Client: The target is a lysozyme inhibitor LprI family protein from Bacillus.

Target sequence: MSSLEKQEKHSENTVTTVDIRAEINNNYQLWDNKLNEIYRVLKNNMPANAFETLKSKQIAWIKAKESRVQAIINDPNNGTMALIEADEASYTMTKERCYELVNSYMN

Starting antibody Fv: VH: EVQLQESGPSLVKPSQTLSLTCSVTGDSKSAGRLSWIRKFPGNKLEYMGYIYSTGTTVYHPSLKSRISITRDTSKNQHYLQLSSVTTEDTATYYCANLKLEYWGEGTLVTVSA VL: DIVLTQSPATLSVTPGDSVSLSCRASQSIGNDLHWYQQKSHESPRLLIKYASNLMSGIPSRFSGSGSGTDFTLSINSVETEDFGMYFCQQSYSVLWTFGGGTKLEIK

Here is the predicted structure of the unmutated complex.
Amino acid sequence: MSSLEKQEKHSENTVTTVDIRAEINNNYQLWDNKLNEIYRVLKNNMPANAFETLKSKQIAWIKAKESRVQAIINDPNNGTMALIEADEASYTMTKERCYELVNSYMN
Amino acid sequence: EVQLQESGPSLVKPSQTLSLTCSVTGDSKSAGRLSWIRKFPGNKLEYMGYIYSTGTTVYHPSLKSRISITRDTSKNQHYLQLSSVTTEDTATYYCANLKLEYWGEGTLVTVSA
Amino acid sequence: DIVLTQSPATLSVTPGDSVSLSCRASQSIGNDLHWYQQKSHESPRLLIKYASNLMSGIPSRFSGSGSGTDFTLSINSVETEDFGMYFCQQSYSVLWTFGGGTKLEIK
């Protein structure tokens, strides 16, 4: 996990919405790929009944992330920054989920 | 429920680097995102810059060559550095959450020879 | 830069008067305009976000209106606790800026 944080790009003095979203999305993809890798490892190494519990939790987590993203986009009070806020939520939730799964299942 | 507190020296000499710390307590989900604002004598506010959860920063163009906003999310701390200060940088410095809903108390920094 | 021009610079009133403070943007900013109050020896306080949305805990005598380039903060029946500085701030562009402020003072 800490090596992946070192791979994150951190631009200074970003000047457009497009640039901010591109950087957030690049970092999001890094963690989304890692989440998929973690999930694959757990699927292959857990007892089947324990994995079915994890699968249900992961489906619920995906729905919660999508609901939060959509709520941010649909809130008329978020103005023109709504898409950046939604991208940040996706990034933050995905990064946190990676740490949650590693801490809970990959001791 | 978020609480913010600025800390750092109150007096800085011209040409030195002004360094401030913002400590954030309360809602940990907002700890990765922060704004820095200053208030000049004469009641003028300047949005100095801000940092997103990815570490992406946006700086006021007039400060671009002199400002750095960084953080340590494990300590819930954010840092402001402003290099090559002059007396025109004398101001009260605030940290606030990204959307400016919660503000620190502010700290007066005087730049004087 | 998006320049926000606040007028008047100073407004002298008697408690009980109703007042309007103006903020004009140098270009259209939709509703991405926010209002702050700063009393002596205090930090700024967010009153209204996105032109018209009153923050929780702010008295109902405060209201905001406008869109595009012309915005108004209204205080119905000013109370003695309302004297101080009022600032507008835009979040339309990634370079966020403040207006020059209006001082509300006792006549």
């Amino acid at each position: 996990m800490s090596s992946l944080e070192k791979q994150e790009k951190h631009s200074e003095n970003t000047v457009t919405t497009v640039d901010i979203r591109a950087e957030i999305n690049n970092n999001y993809q890094l963690w989304d790929n890692k989440l998929n890798e973690i999930y694959r490892v757990l699927k292959n190494n857990m007892p089947a009944n324990a994995f079915e519990t994890l699968k249900s939790k992961q489906i619920a987590w995906i729905k919660a992330k999508e609901s939060r993203v959509q709520a941010i986009i649909n809130d008329p009070n978020n103005g023109t920054m709504a898409l950046i806020e939604a991208d940040e939520a996706s990034y933050t939730m995905t990064k946190e989920r990676c740490y949650e799964l590693v801490n809970s299942y990959m001791n | 429920e978020v609480q913010l507190q600025e800390s750092g020296p109150s007096l800085v000499k011209p040409s030195q680097t002004l360094s401030l710390t913002c400590s954030v307590t309360g809602d940990s989900k907002s700890a990765g995102r922060l704004s820095w604002i200053r208030k000049f004598p004469g009641n003028k506010l300047e949005y100095m810059g801000y940092i997103y959860s990815t570490g992406t920063t946006v700086y006021h163009p007039s400060l671009k060559s002199r400002i750095s906003i960084t953080r340590d999310t494990s300590k819930n701390q954010h840092y402001l550095q402003l290099s090559s200060v002059t007396t025109e940088d004398t101001a009260t410095y605030y940290c606030a959450n990204l959307k400016l809903e919660y503000w620190g108390e502010g700290t007066l920094v005087t730049v004087s020879a | 830069d998006i320049v926000l021009t606040q007028s008047p610079a100073t407004l002298s009133v008697t408690p009980g008067d109703s007042v309007s403070l103006s903020c004009r943007a140098s270009q259209s900013i939709g509703n991405d305009l926010h209002w702050y109050q700063q009393k002596s020896h205090e930090s700024p306080r967010l009153l209204i976000k996105y032109a018209s949305n009153l923050m929780s805990g702010i008295p109902s005598r405060f209201s905001g209106s406008g869109s595009g380039t012309d915005f108004t903060l209204s205080i119905n029946s000013v109370e003695t606790e309302d004297f101080g500085m009022y600032f507008c701030q835009q979040s339309y562009s990634v370079l966020w800026t403040f207006g020059g402020g209006t001082k509300l003072e006792i006549k």

Consultant: All structures and binding outcomes here are computed predictions, not measurements.

Client: Numbering each chain sequentially, what does VH leucine 98 to alanine do?

Consultant: It ranks worse than the starting design, which stays the running best. VH Leu98, in CDR-H3, only grazes target Glu85, and the alanine candidate has no reliable pose. So faint a contact doesn't explain the loss.

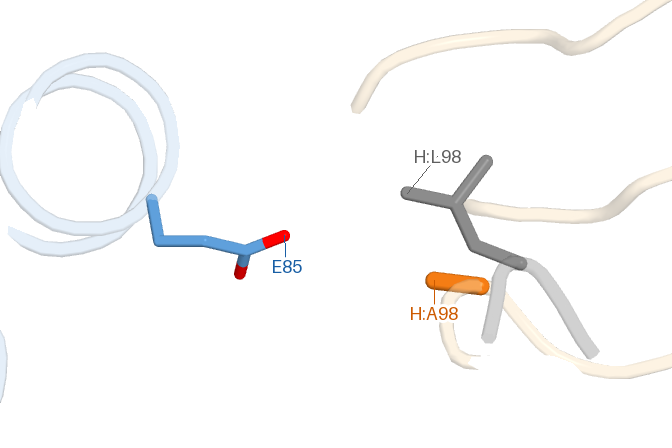
VH leucine 98 to alanine beside target Glu85, with the old side chain gray, the new one orange and the target blue. Dashes in these pictures mark polar contacts in a single prediction; only those that persist from model to model count as bonds in the text.

Client: And VH threonine 54 to arginine?

Consultant: Predicted affinity decreases. VH Thr54, in CDR-H2, rests against target Ile24 and Tyr91. The candidate can't be placed with confidence, but a long, charged side chain may fit poorly against those largely nonpolar neighbors.

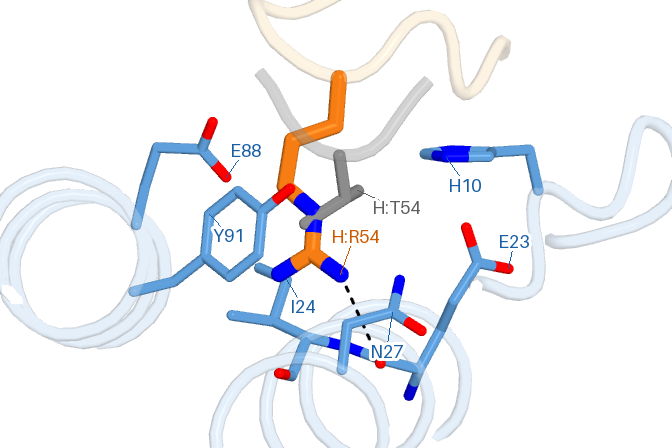
VH threonine 54 to arginine near target Ile24, Asn27, Glu88 and Tyr91.

Client: What about VH threonine 57 to isoleucine, with VL aspartate 32 to glutamate, serine 91 to isoleucine and tryptophan 96 to valine?

Consultant: Together they are expected to hurt. In the running best, VH Thr57 pairs its backbone with target Ser11, Asn13 and Thr14. VL Asp32 hydrogen-bonds to target Thr80, VL Trp96 lies against target Met81, and VL Ser91 brushes both. Without a dependable new pose, I can't single out a cause.

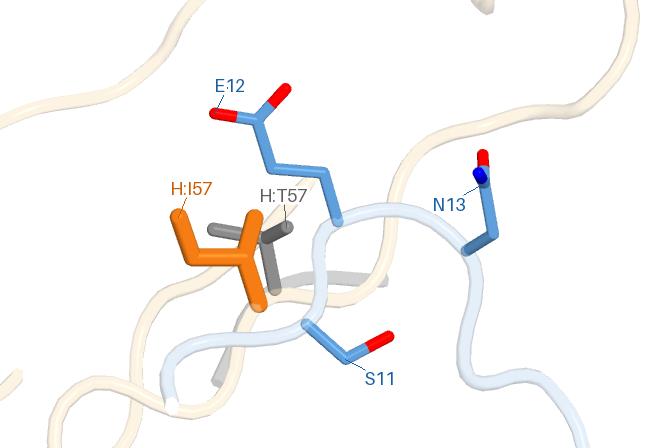
VH threonine 57 to isoleucine beside target Ser11, Glu12 and Asn13.

Client: How does VH threonine 57 to lysine fare?

Consultant: It ranks higher and becomes the running best. This CDR-H2 position trades its backbone pairing for packing and a salt bridge with target Glu12. VH Tyr59 also gains a hydrogen bond to Glu12, while packing shifts away from target Asn13 and grows around Ile20. Matching that acidic loop residue with a positive charge probably drives the gain.

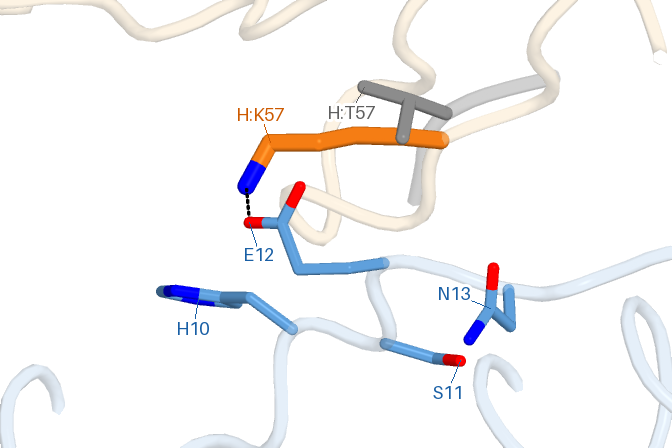
VH threonine 57 to lysine beside target His10, Ser11, Glu12 and Asn13.

Client: Suppose we add VH threonine 54 to serine, with VL asparagine 53 to leucine, tyrosine 92 to asparagine and valine 94 to leucine?

Consultant: That candidate ranks far lower and is dropped. Beforehand, VH Thr54 contacts target Ile24 and Tyr91, VL Asn53 hydrogen-bonds to target Asn77, VL Tyr92 meets target Thr80, and VL Val94 nestles among target residues including Val15, Ile20 and Met81. No trustworthy pose emerges afterward, so any of these could be disturbed.

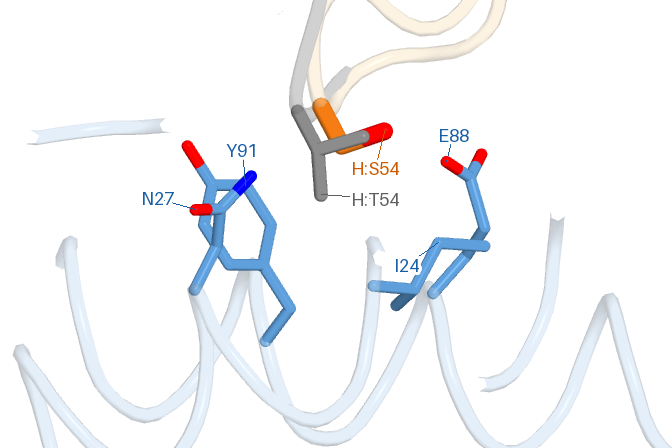
VH threonine 54 to serine near target Ile24, Asn27, Glu88 and Tyr91.

Client: What happens with VH serine 53 to alanine?

Consultant: Predicted affinity increases, so alanine is carried forward. Removing the hydroxyl costs a hydrogen bond to target Glu88, though the backbone bond survives. The backbone of VH Thr54 now reaches Glu88 too, and VH Lys57 pairs with the backbone of target Ser11 and Thr14. Alanine may let CDR-H2 settle more snugly.

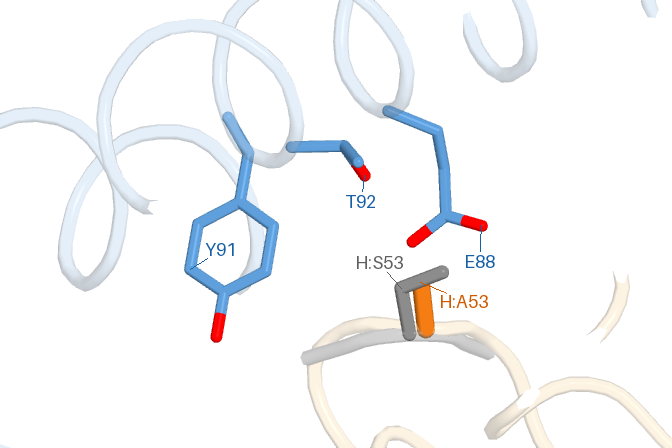
VH serine 53 to alanine beside target Glu88, Tyr91 and Thr92.

Client: And VH tyrosine 52 to arginine and leucine 98 to tyrosine, plus VL tyrosine 92 to histidine and valine 94 to threonine?

Consultant: The set is computed to be unfavorable. VH Arg52 forms a salt bridge with target Glu88 but lacks the tyrosine's packing against Ile20 and Ile84. VL His92 and Thr94 hydrogen-bond to target Thr80 and Val15 respectively, and VH Tyr98 stays marginal. The new polar contacts may not repay the lost hydrophobic ones, though no substitution is isolated.

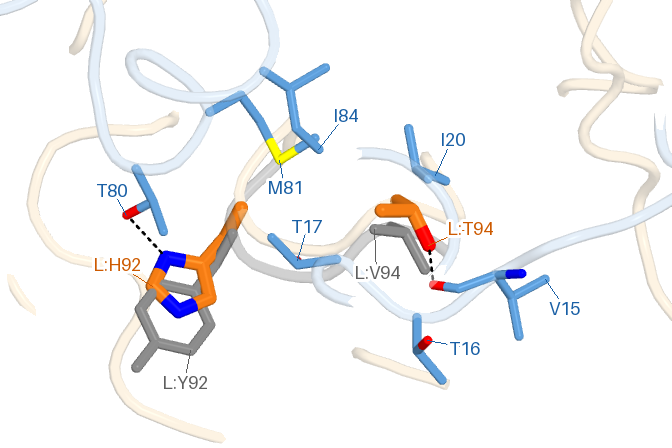
VL valine 94 to threonine and tyrosine 92 to histidine near target Val15, Ile20, Thr80 and Met81.

Client: How about VH arginine 33 to asparagine, threonine 54 to isoleucine and threonine 56 to leucine, with VL serine 91 to tyrosine?

Consultant: Predicted affinity decreases sharply. These remove the side chains behind VH Arg33's salt bridges to target Glu85 and Glu88 and VH Thr56's hydrogen bond to target Glu23. They also add bulk at VH 54 and VL 91. Unpartnered acids or crowding could be responsible, but the pose is too uncertain to tell.

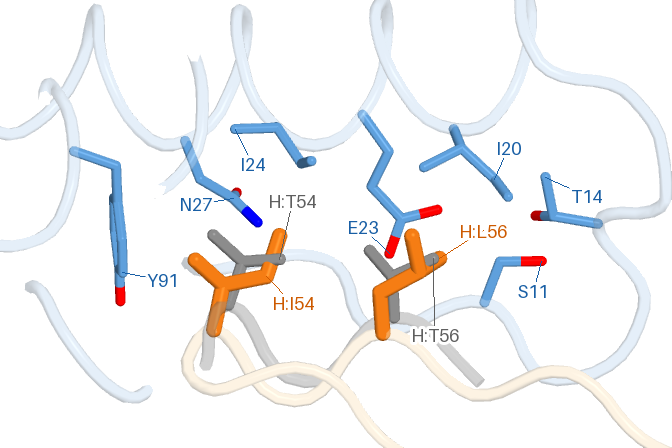
VH threonine 54 to isoleucine and threonine 56 to leucine near target Ile20, Glu23, Ile24 and Tyr91.

Client: What does VL tryptophan 96 to phenylalanine do?

Consultant: It ranks about the same, and tryptophan stays. The smaller CDR-L3 ring loses steady contact with target Met81, which suggests that this contact contributes little.

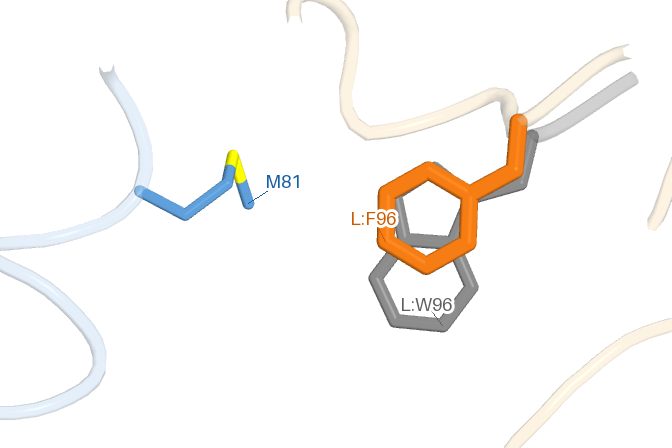
VL tryptophan 96 to phenylalanine beside target Met81.

Client: And VH threonine 54 to serine by itself?

Consultant: It ranks far better and joins the running best. Serine keeps the packing against target Ile24 and Tyr91 and the backbone bonds to His10 and Glu88. It adds a side-chain hydrogen bond to Glu88 and a backbone bond to target Asn27. Shedding the methyl group plausibly frees the hydroxyl to approach the acid. The earlier candidate containing this serine presumably suffered from its other substitutions, or from lacking VH Ala53.

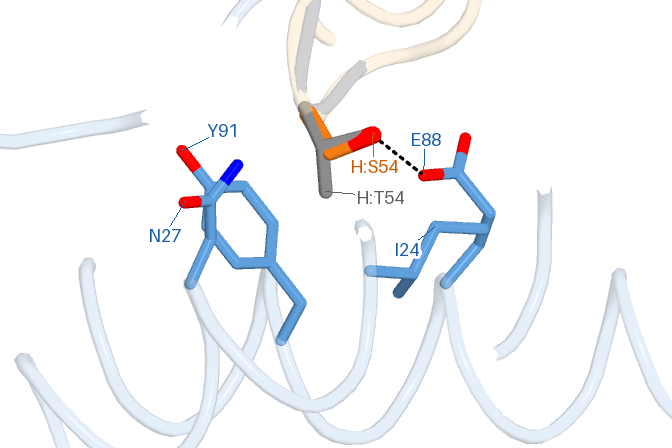
VH threonine 54 to serine among target Ile24, Asn27, Glu88 and Tyr91.

Client: What about VH tyrosine 52 to histidine?

Consultant: That is expected to hurt badly. VH Tyr52 spans target Ile20, Ile84 and Glu88, whereas histidine yields no convincing pose. A smaller, more polar ring probably covers those isoleucines poorly.

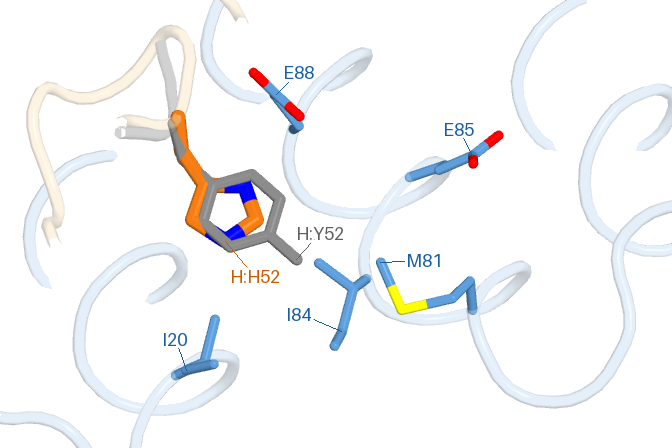
VH tyrosine 52 to histidine near target Ile20, Ile84 and Glu88.

Client: Then VH tyrosine 52 to phenylalanine, leucine 98 to tryptophan and lysine 99 to arginine, with VL asparagine 31 to lysine?

Consultant: This candidate ranks far worse. Locally it looks attractive: VH Phe52 keeps the ring's contacts and adds target Met81, while VH Trp98 packs against target Glu85 and VH Arg99 forms a salt bridge to it. VL Lys31 makes no lasting contact. However, VH Arg33 loses its bridge to target Glu88, and VH Lys57 its backbone pairing with target Thr14. Those indirect losses may outweigh the additions.

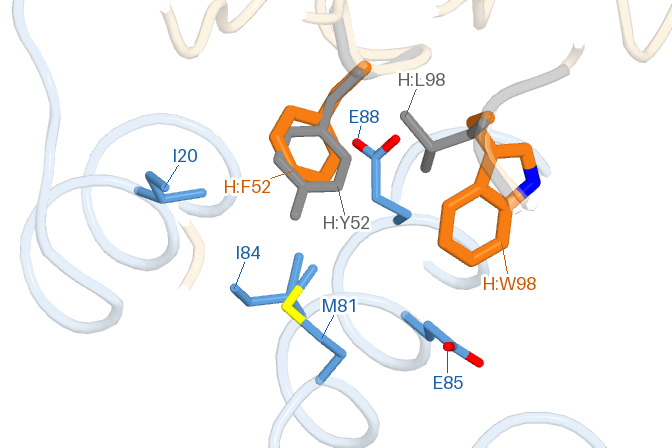
VH tyrosine 52 to phenylalanine and leucine 98 to tryptophan near target Ile20, Met81, Ile84, Glu85 and Glu88.

Client: How does VL asparagine 53 to threonine compare?

Consultant: Predicted affinity is essentially unchanged, so the running best stands. In CDR-L2, a hydrogen bond to target Asn77 gives way to a glancing touch. That bond seems to be worth little, perhaps because water can replace it.

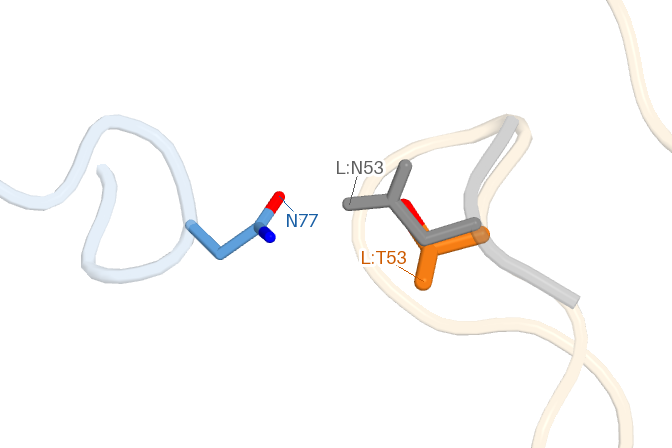
VL asparagine 53 to threonine beside target Asn77.

Client: What if that substitution comes with VL asparagine 31 to lysine, tyrosine 50 to glutamine and serine 91 to threonine?

Consultant: The combination is computed to be favorable, and all four are kept. VL Thr53 now both hydrogen-bonds to and packs against target Asn77. VL Gln50 retains the tyrosine's contact with Asn77 but not Asn78, VL Thr91 skims target Met81, and VL Lys31 has no steady partner. Elsewhere, VH Lys57 regains backbone pairing with target Ser11, while VL Tyr92 loses its backbone bond to target Thr80. The fit around Asn77 may improve, but the credit belongs to the group.

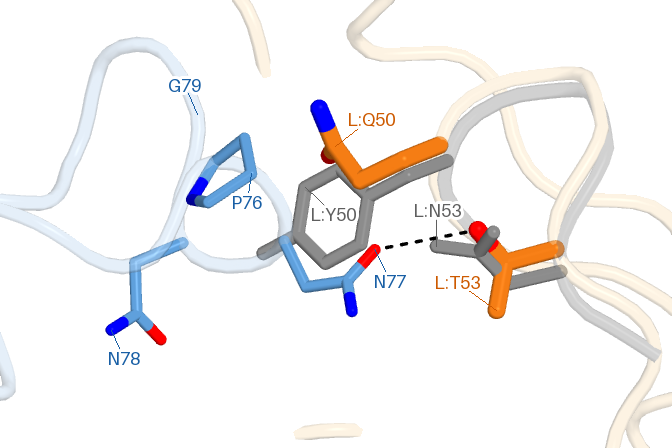
VL tyrosine 50 to glutamine and asparagine 53 to threonine beside target Pro76, Asn77, Asn78 and Gly79.

Client: And VL lysine 49 to methionine?

Consultant: It ranks level with the running best, so lysine stays. Either side chain at this framework position leans on target Asn77, suggesting the contact doesn't need a charge.

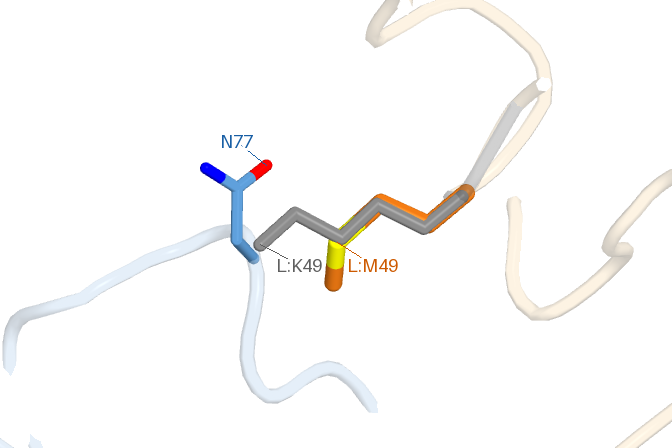
VL lysine 49 to methionine beside target Asn77.

Client: What does VH arginine 33 to tyrosine do?

Consultant: Predicted affinity decreases greatly. The CDR-H1 arginine bridges target Glu85 and Glu88, while tyrosine finds no stable contact. VH Lys99 picks up a salt bridge to Glu85, but apparently can't replace a positive charge that reaches both acids.

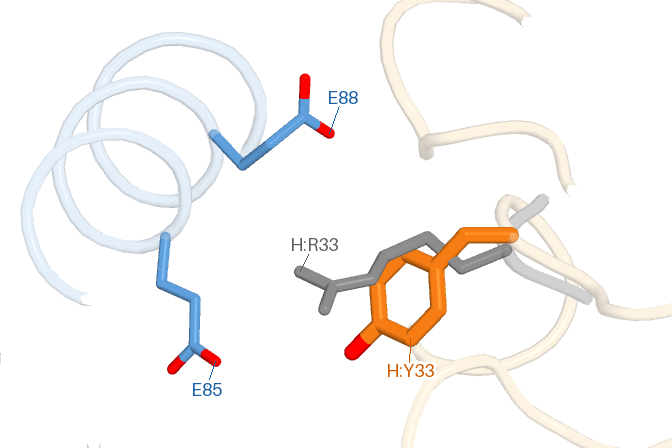
VH arginine 33 to tyrosine beside target Glu85 and Glu88.

Client: Which design is best overall?

Consultant: The one carrying VH Ala53, Ser54 and Lys57 with VL Lys31, Gln50, Thr53 and Thr91. It ranks far better than the start, and its predicted interface is confident.

Final design: VH: EVQLQESGPSLVKPSQTLSLTCSVTGDSKSAGRLSWIRKFPGNKLEYMGYIYASGTKVYHPSLKSRISITRDTSKNQHYLQLSSVTTEDTATYYCANLKLEYWGEGTLVTVSA VL: DIVLTQSPATLSVTPGDSVSLSCRASQSIGKDLHWYQQKSHESPRLLIKQASTLMSGIPSRFSGSGSGTDFTLSINSVETEDFGMYFCQQTYSVLWTFGGGTKLEIK

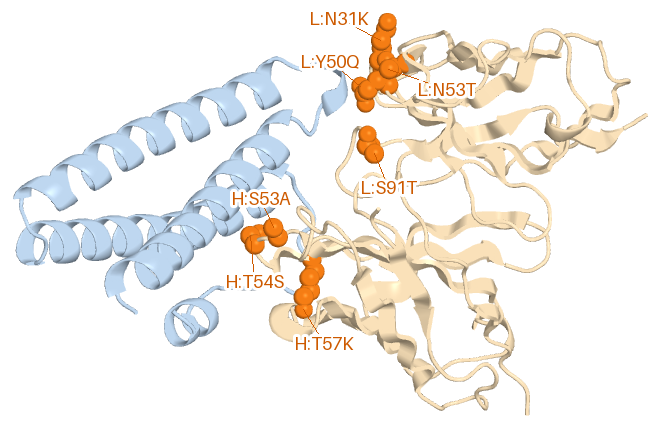
The whole final complex, with the target pale blue, the binder pale orange and side chains that differ from the start as orange spheres.

Client: So what does this target want from a binder?

Consultant: The predictions favor well-placed positive charges: VH Arg33 against target Glu85 and Glu88, and VH Lys57 against target Glu12. CDR-H2 carries much of the interface. There they favor VH Tyr52 over target Ile20 and Ile84, a small alanine at VH 53, and serine at VH 54 offering its hydroxyl to Glu88, with VH Thr56 retained beside target Glu23.

On VL, they favor the group that puts polar Gln50 and Thr53 by target Asn77, with Asp32 and Tyr92 retained at target Thr80 and Val94 on the hydrophobic patch around target Ile20. VL 49 tolerates methionine, and VL 96 phenylalanine.

They argue against removing the charge at VH 33, histidine at VH 52, arginine at VH 54 and alanine at VH 98, and against adding contacts at the expense of the existing network around target Glu88.